The starting design was a helical minibinder of 93 residues, set against a FeoA domain protein from Rubripirellula obstinata. Every structure and outcome described here was computed, and none was measured.

Target sequence: MRVVRNSGCRCRASLDHFLREFSMTLDQLTPGQRGRILRIQGVDSVSSRLREMGFVAGEWVEYVCRAPFSGPVKCGLADARIAVRNGEAKRVEVELIA

Starting design: QSIAEEARLLLDIMQRRSANMLKNAHLLKKKDLKTLRRMLKAEKSAEKTLKEVEKEPSDKTMEKFMKDAREYYKNVKKLKKIIDKAIKEAKNQ

Predicted structure:
Amino acid sequence: MRVVRNSGCRCRASLDHFLREFSMTLDQLTPGQRGRILRIQGVDSVSSRLREMGFVAGEWVEYVCRAPFSGPVKCGLADARIAVRNGEAKRVEVELIA
Amino acid sequence: QSIAEEARLLLDIMQRRSANMLKNAHLLKKKDLKTLRRMLKAEKSAEKTLKEVEKEPSDKTMEKFMKDAREYYKNVKKLKKIIDKAIKEAKNQ
């Protein structure tokens, strides 16, 4: 008798692969670029806080600028300007929209 | 975020990439149109199989959708390579 649960893991891995093929993270954008948020990486307090700030799937985000030395990223989200730490910006997967 | 919601995100990306591909379809040769039709057919099929995932998320429904996504990706990769080459050649004129 075959265990079907392994097929579900394979489908999830395939889906993750394709989403990553079409995505960047917020820290990888440059000033003036916009992206559509796909996912927030992680299931911890950091990811929860990012979602509370408005970083949710489908929302548009604009990269404004960044402090030097991998400093905080300033971005536009839902008509607000928000600063996130570089590590937090790496959690935000976006589809770059020209 | 559920697996169905993430699958919907992938379909949205596919639809956007198809629209961009179609803007450049005039750069394709007659022999490449079969690949374009296959890409579009896989996308249309993915719309249907995604609805099955959203109605009943399961390994079976997800595998049908992912089969469509794999077929789509195979064809869009070929077309992107052709179009990128054609755009580069046009810039060198």

The binder presented its first and third helices to the target. On helix 1, Leu9, Leu10 and Ile13 covered a hydrophobic surface formed by target Leu15, Phe18, Leu19, Phe22 and Leu38. Salt bridges joined binder Glu6 to target Arg12 and Arg39, binder Asp12 to target Arg36, and binder Arg16 to target Glu95. From helix 3, Met66 lay against target Ser14, Leu15 and Phe18, while Tyr73 met both target phenylalanines.

The first step, Ile13Val/Arg17Lys/Asp59Glu/Met66Leu, was predicted to be helpful. Leu66 kept the methionine's partners and added target Cys11, suggesting that a branched aliphatic side chain suited this spot. Val13 and Lys17 preserved their predecessors' contacts, while Glu59 traded a backbone hydrogen bond with target Gly8 for packing against Ser7. No mutation could be credited alone, and all four passed into the current lead.

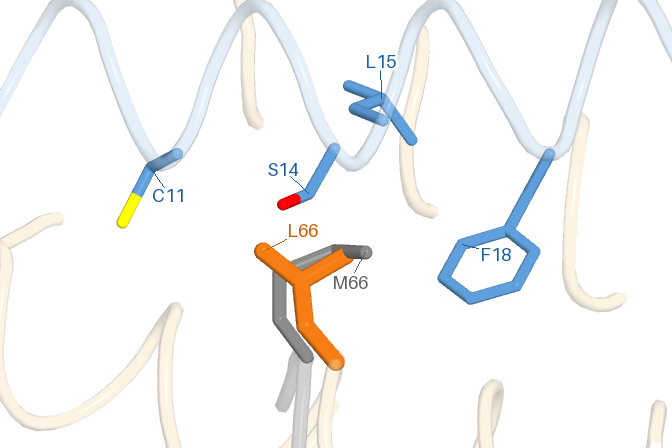
Met66Leu, with the old side chain gray and the new one orange, beside target Cys11, Ser14, Leu15 and Phe18 in blue. Only one of the repeated predictions is pictured each time, with dashes for its possible hydrogen bonds; the text goes by what most predictions agree on, which may be fewer bonds.

Val13Ile/Glu63Lys/Leu66Gln/Ala69Tyr scored far below the current lead. The variant could not be placed reliably, so its contacts were unknown. Binder Leu66 and Ala69 had both touched target Phe18, and a polar amide beside a bulky ring may have spoiled that packing.

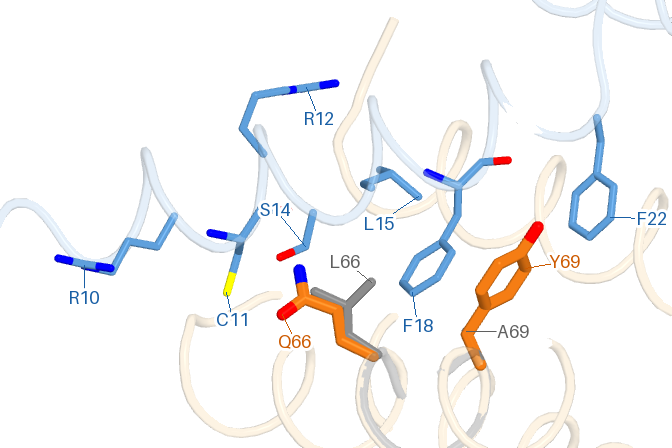
Leu66Gln/Ala69Tyr, overlaid on the earlier pose, near target Cys11, Leu15, Phe18 and Phe22.

Ser2Asp/Ala7Val/Glu63Trp was computed to be unfavorable. Trp63 spread over target Arg10, Cys11 and Ser14, where glutamate had only grazed Cys11, and Val7 met target Leu15 more fully. However, binder Ile3 lost target Cys11 and binder Glu6 lost target Leu15, so the added bulk may have displaced existing packing.

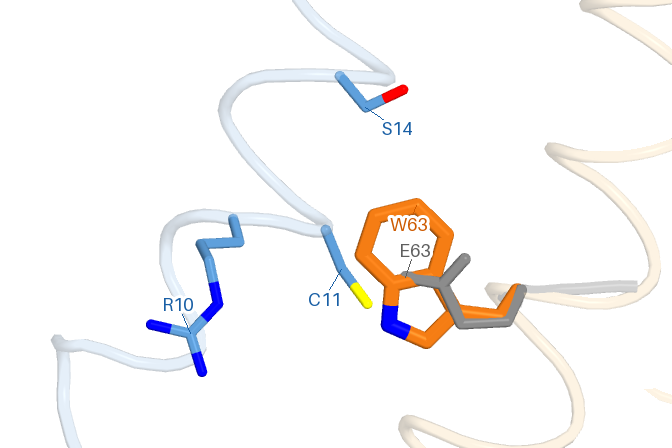
Glu63Trp beside target Arg10, Cys11 and Ser14.

With Val13Tyr/Glu59Met/Tyr73Met, predicted affinity was much lower, and no dependable complex emerged. Tyrosine may have been too large for valine's place among target Phe22, Leu38 and Glu95. Methionine also lacked the hydroxyl with which binder Tyr73 had bonded to target Glu21.

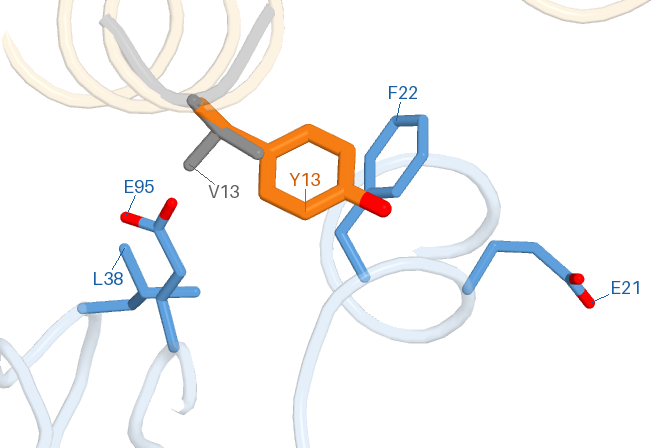
Val13Tyr, superimposed on the earlier pose, among target Glu21, Phe22, Leu38 and Glu95.

Ile3Thr/Arg16Trp/Leu66Arg/Arg70Gln was expected to reduce affinity sharply. Its placement was uncertain, but plausible costs included removing binder Arg16's salt bridge to target Glu95 and putting a charge where Leu66 had met target Leu15 and Phe18.

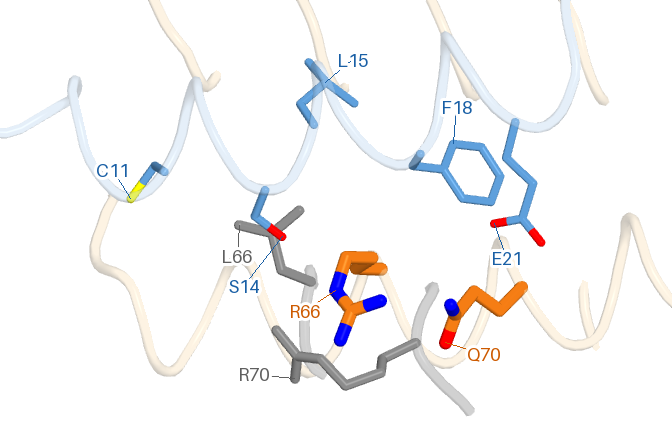
Leu66Arg/Arg70Gln with target Cys11, Ser14, Leu15, Phe18 and Glu21.

The next step, Ile3Asp/Glu59Thr/Leu66Tyr, was predicted to be very harmful and gave no trustworthy arrangement. Aspartate removed a hydrophobic side chain that had rested on target Cys11 and Arg12, and tyrosine may have crowded the site of binder Leu66.

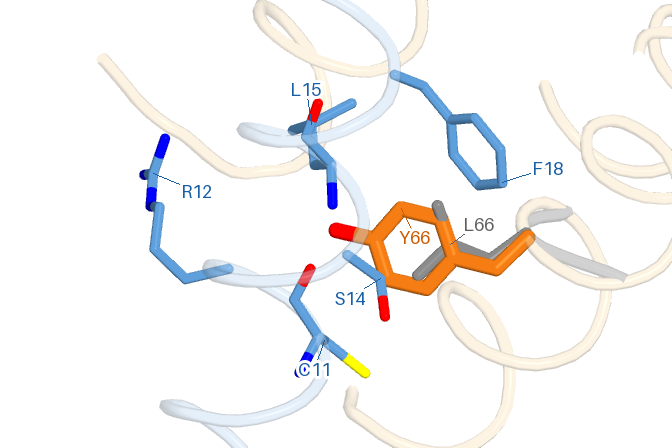
Leu66Tyr, overlaid on the earlier pose, against target Cys11, Arg12, Ser14, Leu15 and Phe18.

Gln1Asp/Val13Ile/Leu66Met/Tyr73Lys scored far below the current lead. Asp1 lost glutamine's hydrogen bond to the backbone of target Leu38, Ile13 lacked valine's contact with target Glu95, and Met66 missed target Cys11. Lys73 formed a salt bridge with target Glu21, which apparently did not compensate.

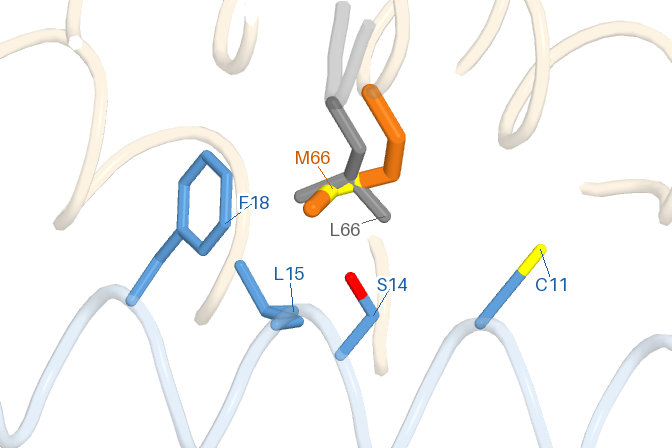
Leu66Met beside target Cys11, Ser14, Leu15 and Phe18.

Predicted affinity was much lower for Glu6Asn/Arg16Lys/Glu59Leu/Glu63Gln. Asn6 gave up the salt bridges to target Arg12 and Arg39, and Lys16 did not maintain the one to target Glu95. The binder shifted, drawing its Leu10 and Val13 off target Phe22, so the cost may have extended to the hydrophobic center.

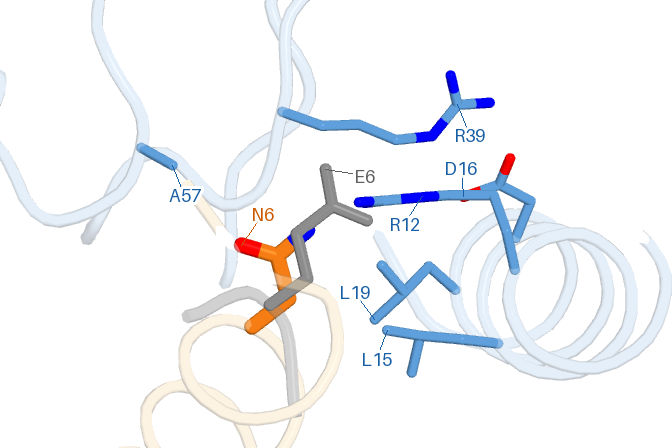
Glu6Asn near target Arg12, Leu15, Asp16 and Arg39.

Glu6Met/Leu9Gln/Val13Ala/Lys17Leu was computed to be strongly unfavorable. The binder moved, and Met6 touched target Arg12 and Leu15 without glutamate's salt bridges. Neither polar Gln9 nor small Ala13 retained contact with target Leu38, suggesting that this leucine needed hydrophobic cover.

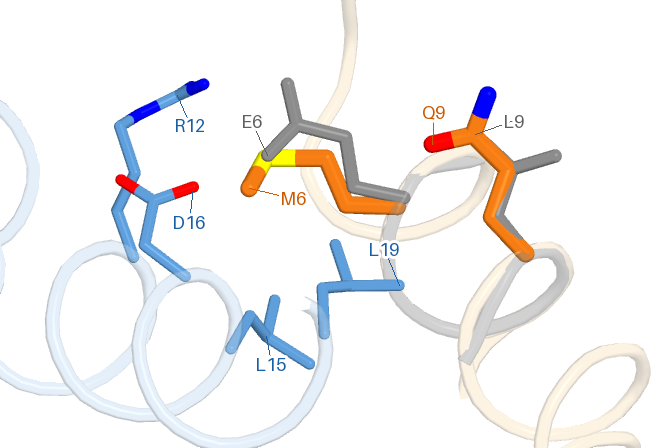
Glu6Met/Leu9Gln, with the old binder overlaid on the new pose, near target Arg12, Leu15, Asp16 and Leu19.

Leu9Val/Val13Ile/Leu66Met/Ala69Leu was expected to reduce affinity greatly. Val9 still met target Leu38, and Leu69 still met target Phe18. Ile13 and Met66 again missed target Glu95 and Cys11, respectively, but such modest differences did not explain so large a drop.

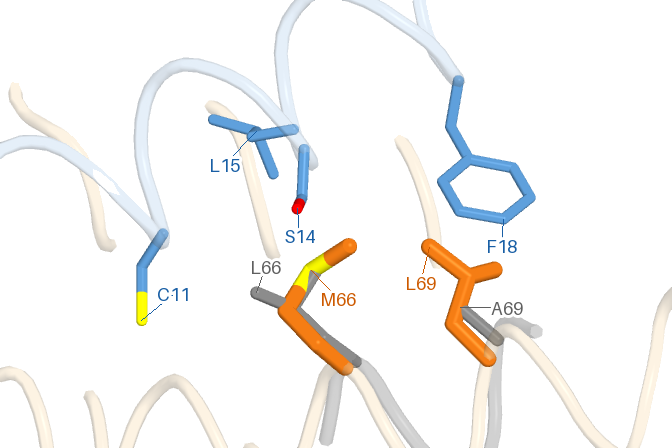
Leu66Met/Ala69Leu with target Cys11, Ser14, Leu15 and Phe18.

Gln1Lys/Ala7Val/Ala69Ile/Tyr73Lys was predicted to be very harmful, leaving the binding geometry unresolved. Enlarging both binder alanines may have crowded target Leu15 and Phe18, while lysine removed an aromatic ring that had rested on target Phe18 and Phe22.

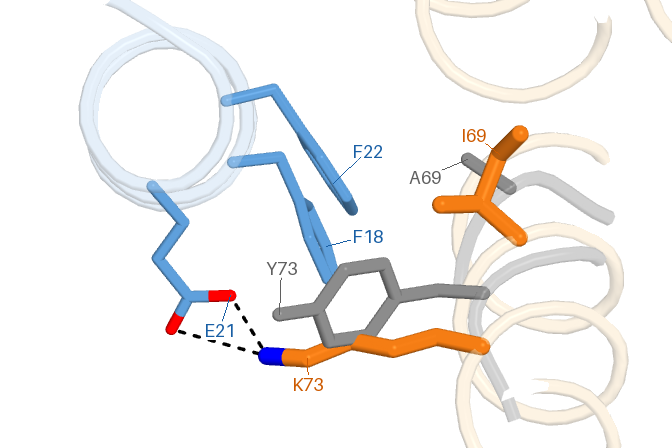
Ala69Ile/Tyr73Lys near target Phe18, Glu21 and Phe22.

Glu6Ala/Tyr72Phe/Val76Tyr was expected to enhance affinity. Phe72 and Tyr76 both reached target Phe22 from positions that had made no lasting contact, plausibly extending the aromatic cluster. Ala6 kept target Leu15 and shed both the salt bridges and a likely repulsion from target Asp16. Elsewhere, binder Gln1 gained a hydrogen bond to target Arg12, and binder Asp12 paired with target Arg36. The three mutations, whose effects could not be separated, joined the current lead.

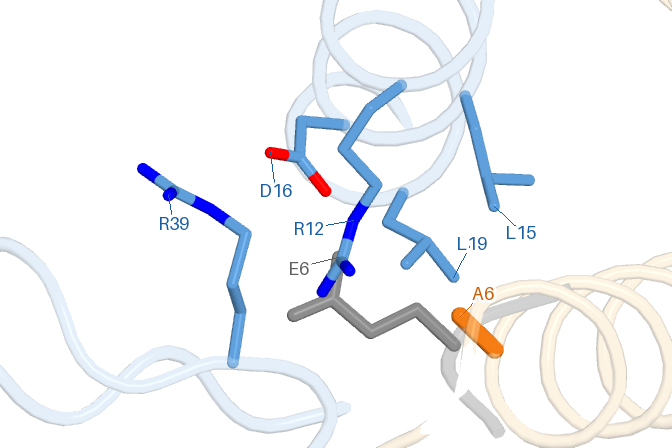
Glu6Ala among target Arg12, Leu15, Asp16, Leu19 and Arg39.

Leu10Phe/Arg16Asn/Glu59Leu/Tyr73Lys scored below this new lead. Phe10 reached only the partners leucine already had. Asn16 exchanged the salt bridge with target Glu95 for a hydrogen bond and lost target Ile97, while Leu59 could not hydrogen bond to target Ser7. These losses may have outweighed Lys73's salt bridge to target Glu21.

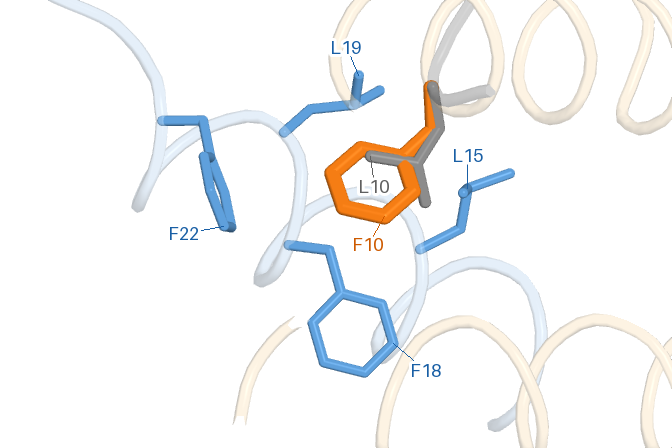
Leu10Phe against target Leu15, Phe18, Leu19 and Phe22.

For Ile3Leu/Lys29Ser/Glu43Val/Pro57Val, predicted affinity was higher, and all four mutations were carried forward. Leu3 rested on target Arg12 as isoleucine had, and the other three positions made no persistent target contact before or after. Binder Gln1 gained a backbone hydrogen bond to target Arg12, and binder Met62 took over from Ala6 against target Leu15. A subtle settling of the helices was possible, but the contacts gave no clear cause.

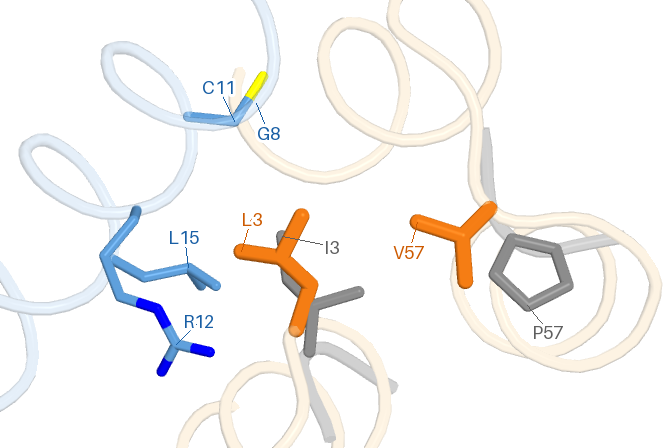
Ile3Leu/Pro57Val with target Gly8, Cys11, Arg12 and Leu15.

Gln1Met/Ser2Gln/Leu3Ile/Leu9Trp was computed to be highly unfavorable, with no reliable placement. Tryptophan may have overfilled leucine's site among target Arg36, Leu38 and Ala57, and methionine could not reproduce the side-chain hydrogen bonds of binder Gln1.

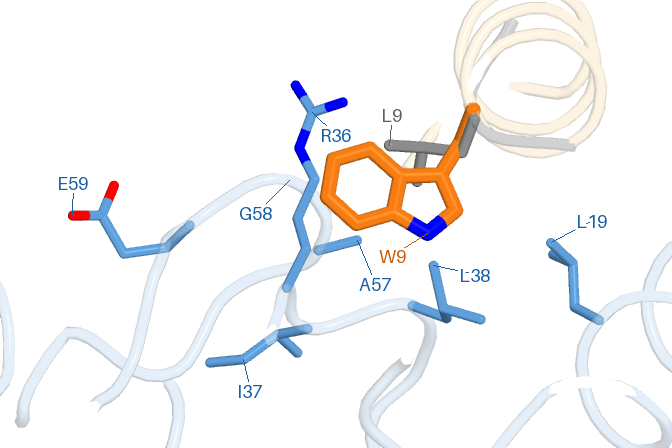
Leu9Trp, superimposed on the earlier pose, near target Arg36, Leu38 and Ala57.

Ala6Asp/Glu52Gly/Leu66Phe/Tyr73Glu was predicted to be harmful. Asp6 restored salt bridges to target Arg12 and Arg39 but sat near target Asp16, and Glu73 replaced a hydrogen bond to target Glu21 with another pairing of like charges. Phe66 kept leucine's partners, while binder Asp12 lost target Arg36. Repulsion may have contributed, as may a flexible glycine in binder helix 2.

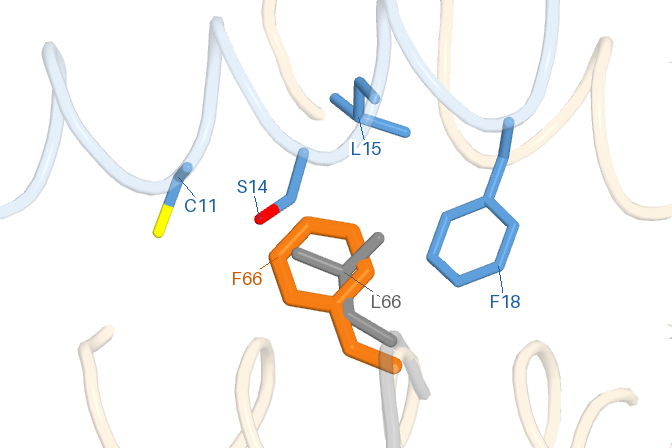
Leu66Phe beside target Cys11, Ser14, Leu15 and Phe18.

Leu3Met/Leu9Arg/Leu66Ile/Phe72Ile scored far below the current lead. The binder shifted, with Arg9 leaving target Leu38 and landing near the like charge of target Arg12. Ile66 lost target Phe18 and Ile72 only brushed target Phe22, so poorer coverage of the hydrophobic patch was a likely cause.

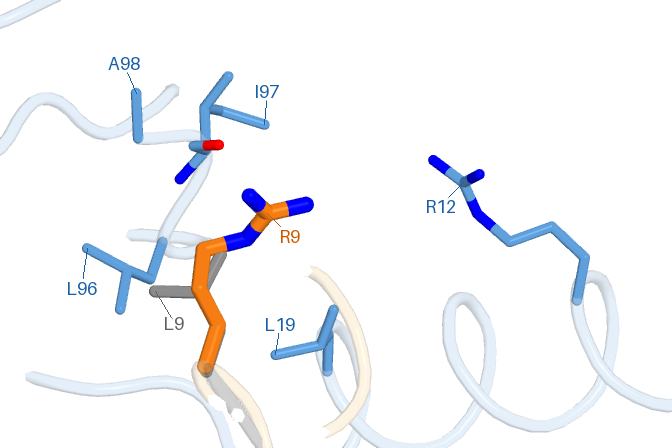
Leu9Arg, with the old binder overlaid on the new pose, near target Arg12, Leu96 and Ala98.

The best design therefore carried Ile3Leu/Glu6Ala/Ile13Val/Arg17Lys/Lys29Ser/Glu43Val/Pro57Val/Asp59Glu/Met66Leu/Tyr72Phe/Val76Tyr. Its predicted affinity was far higher than that of the starting design, and its interface was modelled with confidence.

Final design: QSLAEAARLLLDVMQRKSANMLKNAHLLSKKDLKTLRRMLKAVKSAEKTLKEVEKEVSEKTMEKFLKDAREFYKNYKKLKKIIDKAIKEAKNQ

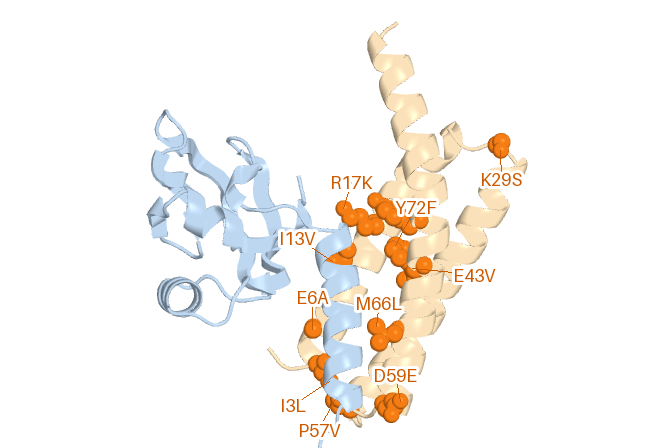
The final complex, with the target pale blue, the binder pale orange and side chains that differ from the start as orange spheres.

Because mutations always came in groups, the preferences at single positions remained inferences. Above all, the predictions favored close hydrophobic cover of target Leu15, Phe18, Leu19, Phe22 and Leu38. On the binder, that meant leucines at 9, 10 and 66, valine at 13, small alanines at 6, 7 and 69, and aromatic rings at 72, 73 and 76 around target Phe22. At the rim, they favored hydrogen bonds from binder Gln1 to target Arg12 and Leu38 and from binder Tyr73 to target Glu21, along with salt bridges from binder Asp12 and Arg16 to target Arg36 and Glu95, respectively. They disfavored designs that put large rings or polar side chains at binder positions 9 and 66, enlarged Val13 or the alanines, or replaced Gln1, Arg16 or Tyr73.